# Designing a nanobody against a putative transcription termination protein

An aspartate near the start of a helix sat at the centre of this binding site, enclosed by two loops of a nanobody. The target was a putative nucleic-acid-binding protein from Thermoanaerobacteraceae, implicated in transcription termination. Structures and outcomes alike were computed, with each effect inferred by comparing modelled interfaces, and nothing was measured.

Target: MKTKKVPMRMCLGCQQMKPKKELIRIVRRAKDSGVQVDLTGKVAGRGCYICRNVDCFEKAVKLKRIEKALEIPISEEIYQQLKREVQDEE

Starting nanobody: QVQLQESGGGLVQAGGSLRLSCAASGHTISDIAIGWFRQAPGKEREFVGAIRGYSGYTSYADSVKDRFTISRDNAKNTVYLEMNNLKPEDTAVYYCAAADLGVYRLRRLESYAYWGQGTQVTVSS

The predicted pose of the binder on its target:
Amino acid sequence: MKTKKVPMRMCLGCQQMKPKKELIRIVRRAKDSGVQVDLTGKVAGRGCYICRNVDCFEKAVKLKRIEKALEIPISEEIYQQLKREVQDEE
Amino acid sequence: QVQLQESGGGLVQAGGSLRLSCAASGHTISDIAIGWFRQAPGKEREFVGAIRGYSGYTSYADSVKDRFTISRDNAKNTVYLEMNNLKPEDTAVYYCAAADLGVYRLRRLESYAYWGQGTQVTVSS
Repeated sequence: MKTKKVPMRMCLGCQQMKPKKELIRIVRRAKDSGVQVDLTGKVAGRGCYICRNVDCFEKAVKLKRIEKALEIPISEEIYQQLKREVQDEE
Repeated sequence: QVQLQESGGGLVQAGGSLRLSCAASGHTISDIAIGWFRQAPGKEREFVGAIRGYSGYTSYADSVKDRFTISRDNAKNTVYLEMNNLKPEDTAVYYCAAADLGVYRLRRLESYAYWGQGTQVTVSS
């Protein structure tokens, strides 16, 4: 019981299991089907995970993995909104 | 597994230019990140710049920003480091390194699992 297991999730970009803390959650909100990055972990809705970098985001969008996971098309407006919120480390 | 081979190093006068190549095999460069690092005598290996293979996003150390440019040729599976306005303090062994697509911290040595053997760049005053 002294060793904690790190929660792991699959990144939709690289399709590798990563510690959840290294990922960002993208969610389709239950309340209005809006799509956002969930920085709090408290947004109710269907979610998916990507690594915190532009490559995993772009690949997940291009291969329609975010669209499939959230069951909503990723319009140009949603894409640009998400792109601003998913930024590489400087 | 990815293998990396640097080339293009040599002796150049201050103010000159040099282009280094990092040829990758065993993995397509569009699915990885490639970083450039350098190590001067008596100093620790330091970050120079990096490129993310899918998007082409680049990041540079402040000391080389505006003088160095990273580019790629996907058909040759090769990443380049174009060094302009070279200074004696740029003298070092230059290494390229590879990390998986999901890497977060491009500037950290620990992020890179595969390394080339390095190529010497010497800038004379």

Numbering runs sequentially along each chain, without an antibody scheme, and all mutations are the binder's. Initially, binder CDR2 hydrogen-bonded to that aspartate, target D55, while CDR3 reached target N53 and the acidic tail, D88 to E90. The starting nanobody was the first working design.

1. In Y104R+R105Y+S111N, the original Y104 lay against target R52 and E89, R105 formed a salt bridge with target E89, and S111 had no steady contact. The result was a better predicted binder and became the working design. R104 packed against target R52 despite their like charges, Y105 covered target E89 and E90, and N111 stayed free. A ring may suit the tail, but no mutation was tested alone.

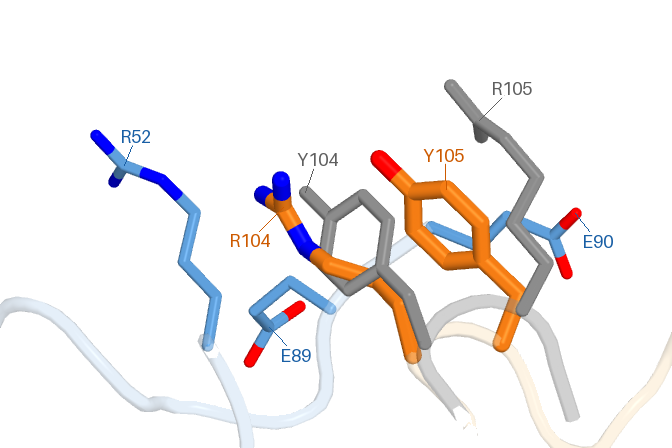
Y104R+R105Y near target R52, E89 and E90, with old side chains gray, new ones orange and target residues blue. In every panel, a dashed line is a polar contact in that particular model; the text counts only contacts that most of the models share.

2. Y57L+G102A+R107D changed a tyrosine resting on target V54 and D88, a glycine bonded through the backbone to target N53, and an arginine grazing target E90. It was expected to reduce affinity and was dropped. L57 kept only V54, A102 kept its bond, and D107 lost contact. Binder R52 and R104 gained links to the tail, but the D100 bridge to target K18 and the V103 bond to target N53 disappeared, possibly because CDR3 shifted.

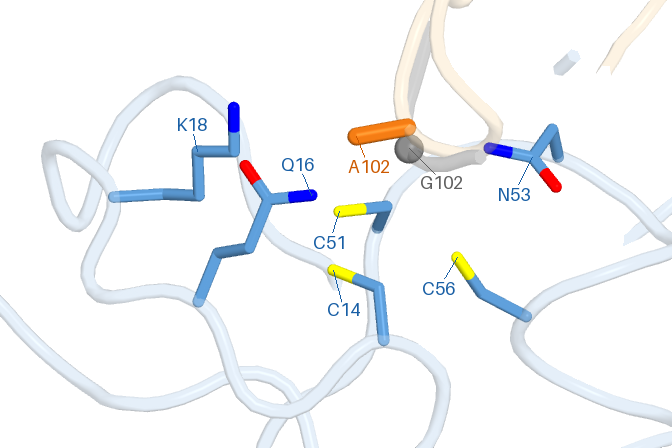
G102A beside target Q16, K18 and N53.

3. Y54W+Y57W+G102A enlarged those same positions 57 and 102, along with Y54, which packed against target D55, E58 and K59. This was a far poorer predicted binder and was discarded. No reliable pose emerged, so crowding by the tryptophans is only a guess.

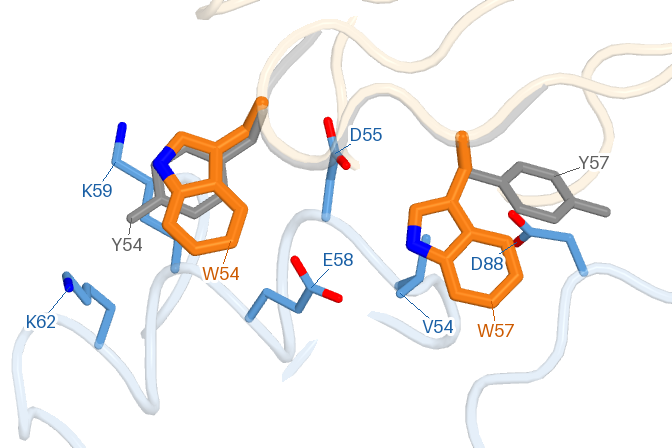
Y57W+Y54W laid onto the working design's pose, near target V54, D55, E58 and K59.

4. Y54D+L101F+V103T replaced Y54 on the target helix, L101 against target C14, D55 and C56, and V103, backbone-bonded to target N53. Predicted affinity fell sharply, and the working design stayed. The model could not place the variant confidently. Its new carboxylate may have been repelled by target D55 and E58, or the phenylalanine may have fitted badly.

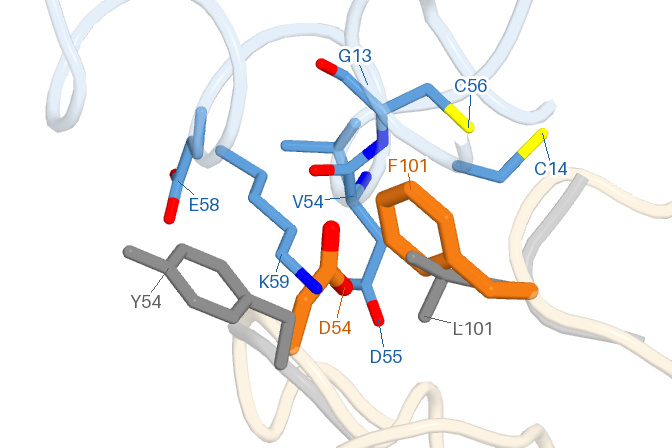
L101F+Y54D overlaid on the working design's pose, near target C14, D55, C56 and E58.

5. Y54F+S55A+A113D removed hydroxyls from Y54 and from S55, which touched target V54 and hydrogen-bonded to target D55; A113 had no stable contact. The combination was expected to reduce affinity greatly and was rejected. Backbone bonds to target D55 survived, but F54 moved off that residue toward target K62, A55 met target E58, and D113 remained free. Losing the serine's side-chain bond is a plausible cause, though it was not isolated.

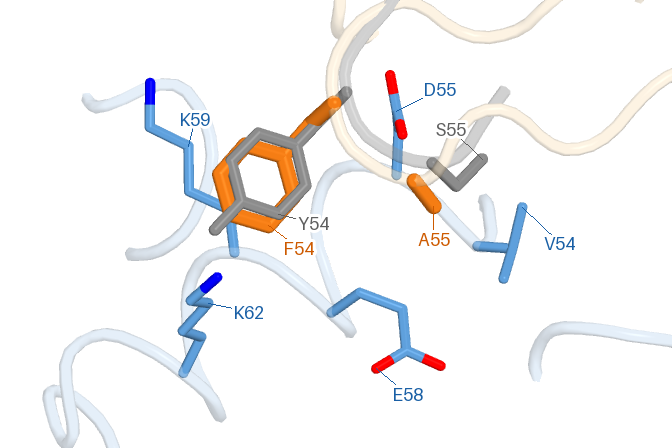
Y54F+S55A beside target V54, D55, E58, K59 and K62.

6. G56Y added a ring to a CDR2 glycine that only brushed target D55. It gave a poorer predicted binder and was not kept. Y56 found no lasting partner, so the contacts explain little; the loop may need glycine's flexibility.

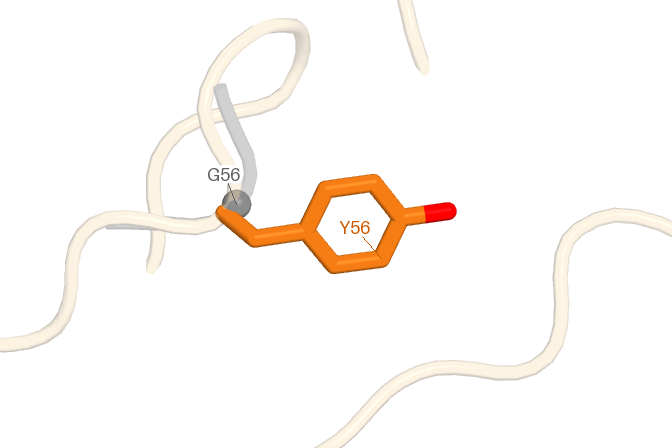
G56Y, with no target residue close enough to be drawn.

7. Y57R exchanged the ring on target V54 and D88 for a long cationic side chain. This was expected to enhance affinity and became the working design. R57 retained V54, while binder R104 and Y105 took up target D88, and R104 bonded to the backbone of target Q87. Positive charge probably suited these acidic surroundings, an advantage that leucine and tryptophan lacked.

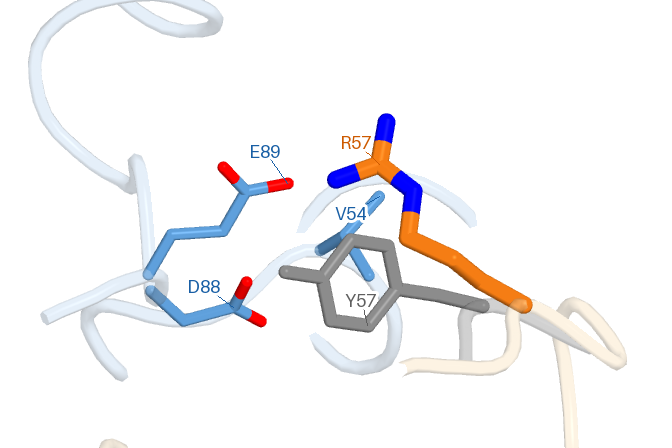
Y57R near target V54, D88 and E89.

8. R52Y replaced the binder arginine that lay along target N53, V54 and D55 and formed a salt bridge with target D88. A far poorer predicted binder resulted and was set aside. Y52 touched target D55 and hydrogen-bonded to D88, but without a charge. Binder D100, L101 and G102 also lost contacts with target K18, C56 and N53, respectively, suggesting that the arginine helped seat both loops.

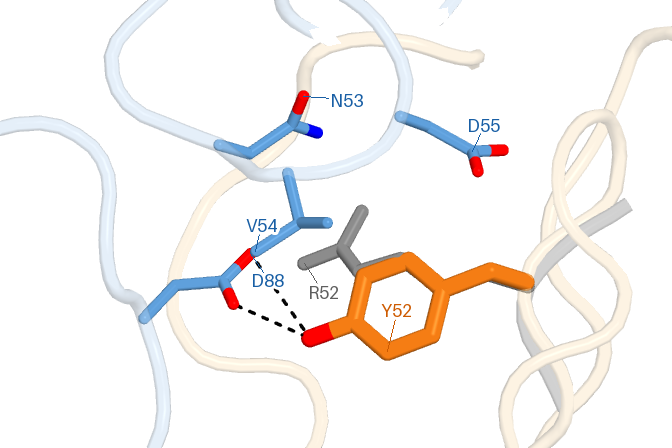
R52Y beside target N53, V54, D55 and D88.

9. R52Y+D100Q+V103L repeated that mutation while changing D100, which bonded to target Q16 and K18, and V103, which bonded to target N53. The expected loss of affinity was large, and the variant was dropped. It had no dependable pose. R52Y alone could account for the loss, so little was learned about its companions.

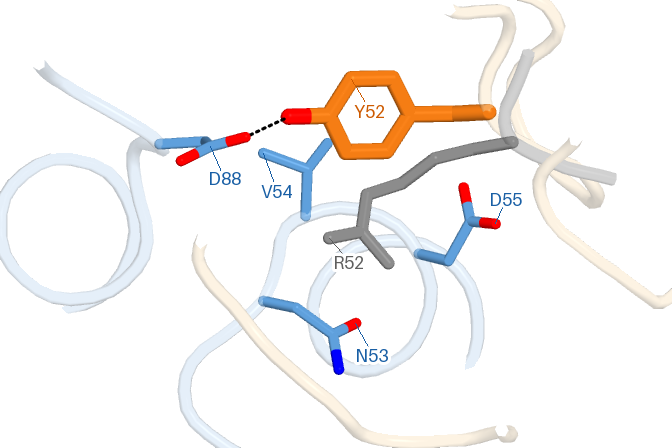
R52Y among target N53, V54, D55 and D88.

10. G53E put an acidic side chain on a binder residue whose backbone bonded to target D55. This design was also a much poorer predicted binder and was discarded. Its placement was uncertain, but glutamate probably brought both bulk and like charge too close to the aspartate.

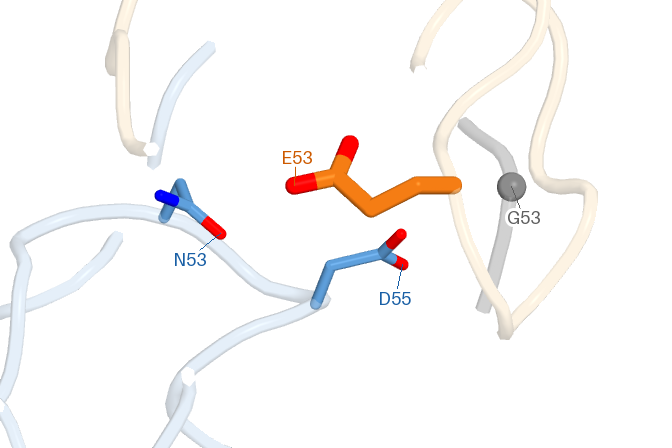
G53E laid onto the working design's pose, beside target N53 and D55.

11. L101M+Y105W changed the leucine against target C14, D55 and C56 and the tyrosine over target D88 to E90. The pair made a better predicted binder and was carried forward as the working design. M101 kept the leucine's contacts and added target K59, while W105 covered the same tail residues; binder V103 lost its bond to target N53. Methionine's flexible reach, tryptophan's broader face, or both may have improved packing.

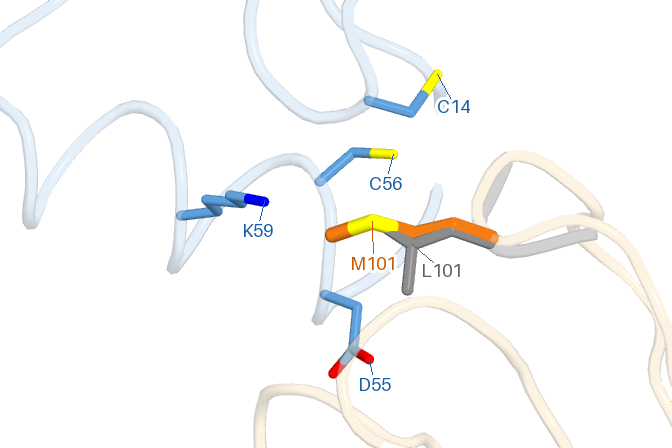
L101M against target C14, D55, C56 and K59.

12. Y54D+S55D+G102N altered the tyrosine and serine that held target D55, plus the glycine bonded to target N53. It was expected to reduce affinity severely and was rejected. No trustworthy complex was obtained. Repulsion between the added aspartates and target D55 and E58 is a likely contributor.

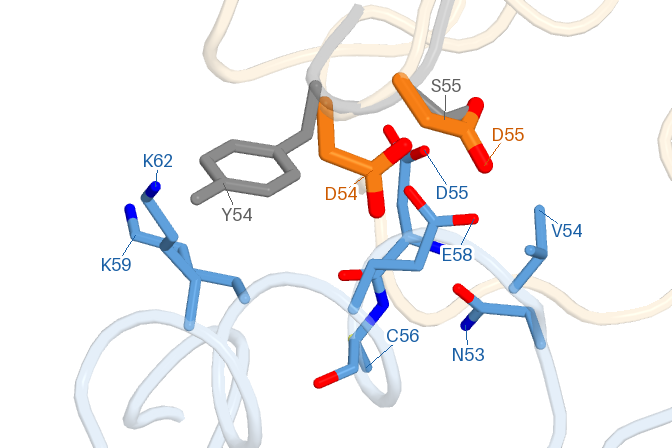
Y54D+S55D overlaid on the working design's pose, near target N53, D55, E58 and K59.

13. G102S gave a small polar side chain to that same glycine at target N53. Predicted affinity was essentially unchanged, and the working design kept glycine. S102 preserved the backbone bond and hydrogen-bonded to target K18, while binder R52 gained packing on target V54. Binder D100 lost its bridge to K18, however, so the changes may have cancelled.

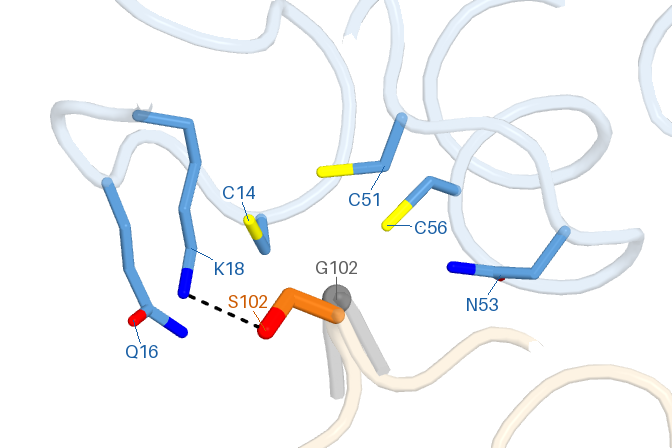
G102S beside target Q16, K18 and N53.

14. Y54H+R107N replaced the ring on target D55, E58 and K59 and the arginine skimming target E90. The design was a poorer predicted binder and was not adopted. H54 kept the tyrosine's contacts and N107 hydrogen-bonded to E90, but binder R108 lost its packing there. The smaller ring or the reduced positive charge could have been responsible.

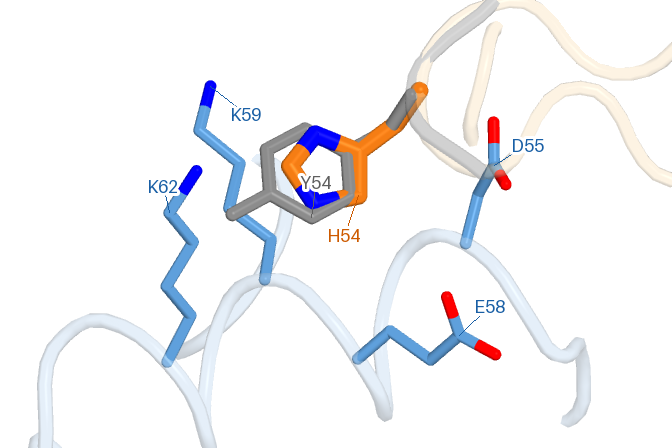
Y54H against target D55, E58, K59 and K62.

15. G102Y+R104P+R107N changed the glycine at target N53, the arginine near target E90, and R104, which bonded to the backbone of target R52 and Q87. A large drop in affinity was predicted, and the working design stood. The model gave no convincing pose. Proline cannot make arginine's side-chain bonds, and tyrosine may have overfilled position 102.

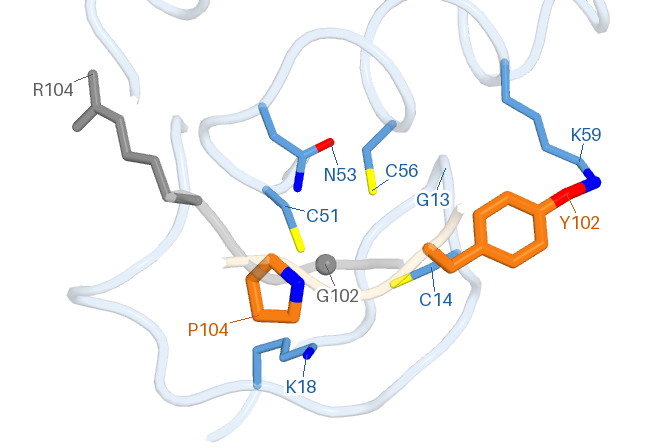
R104P+G102Y near target C14, K18, N53 and C56.

16. V103S+W105R+R108N replaced a valine just touching target N53, the tryptophan over target D88 to E90, and an arginine salt-bridged to target E90. This far poorer predicted binder was discarded. S103 and R105 made only glancing contacts, and N108 made no steady ones. Binder R52 lost its bridge to target D88, and G102 and R104 lost backbone bonds, suggesting that releasing the tail loosened the wider interface.

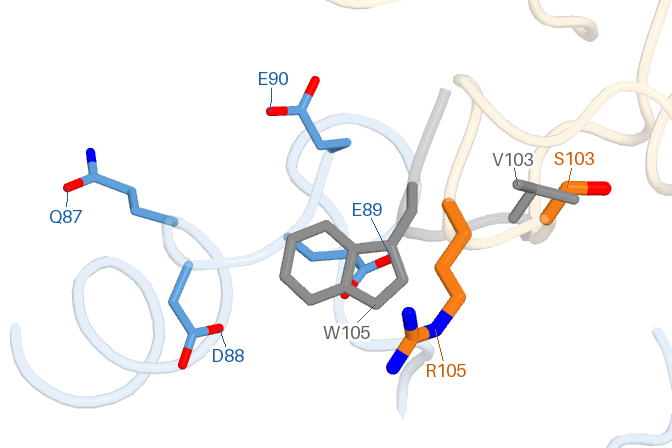
W105R+V103S with target Q87, D88, E89 and E90.

The best was design 11, carrying Y57R+L101M+Y104R+R105W+S111N relative to the start. It was a far better predicted binder than the starting nanobody and had a confidently modelled interface.

Final nanobody: QVQLQESGGGLVQAGGSLRLSCAASGHTISDIAIGWFRQAPGKEREFVGAIRGYSGRTSYADSVKDRFTISRDNAKNTVYLEMNNLKPEDTAVYYCAAADMGVRWLRRLENYAYWGQGTQVTVSS

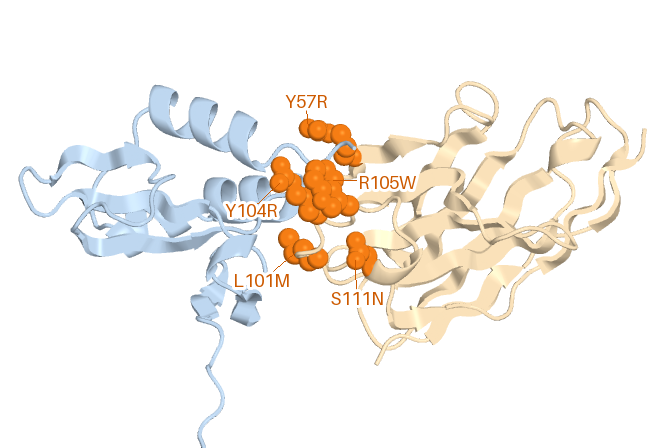
The final complex, with the target pale blue, the binder pale orange and side chains that differ from the start as orange spheres.

For this target, the predictions favored a close grip on D55 by binder G53, Y54 and S55, with a flexible glycine at 56. They favored arginine at binder 52, bridging to target D88, and at 57, which finally touched target V54 and bridged to E58. In CDR3, the preferred set had a flexible hydrophobic residue at 101 against target C14 and C56, glycine or serine at 102, and R104, an aromatic 105 and R108 along the tail. Binder D31 and D100 paired with target K59 and K18. The predictions argued against adding acids near target D55, removing arginines that face the tail, and adding bulk at the loop glycines. Support was firmest at binder positions 52, 53, 56 and 57, where single mutations changed the outcome.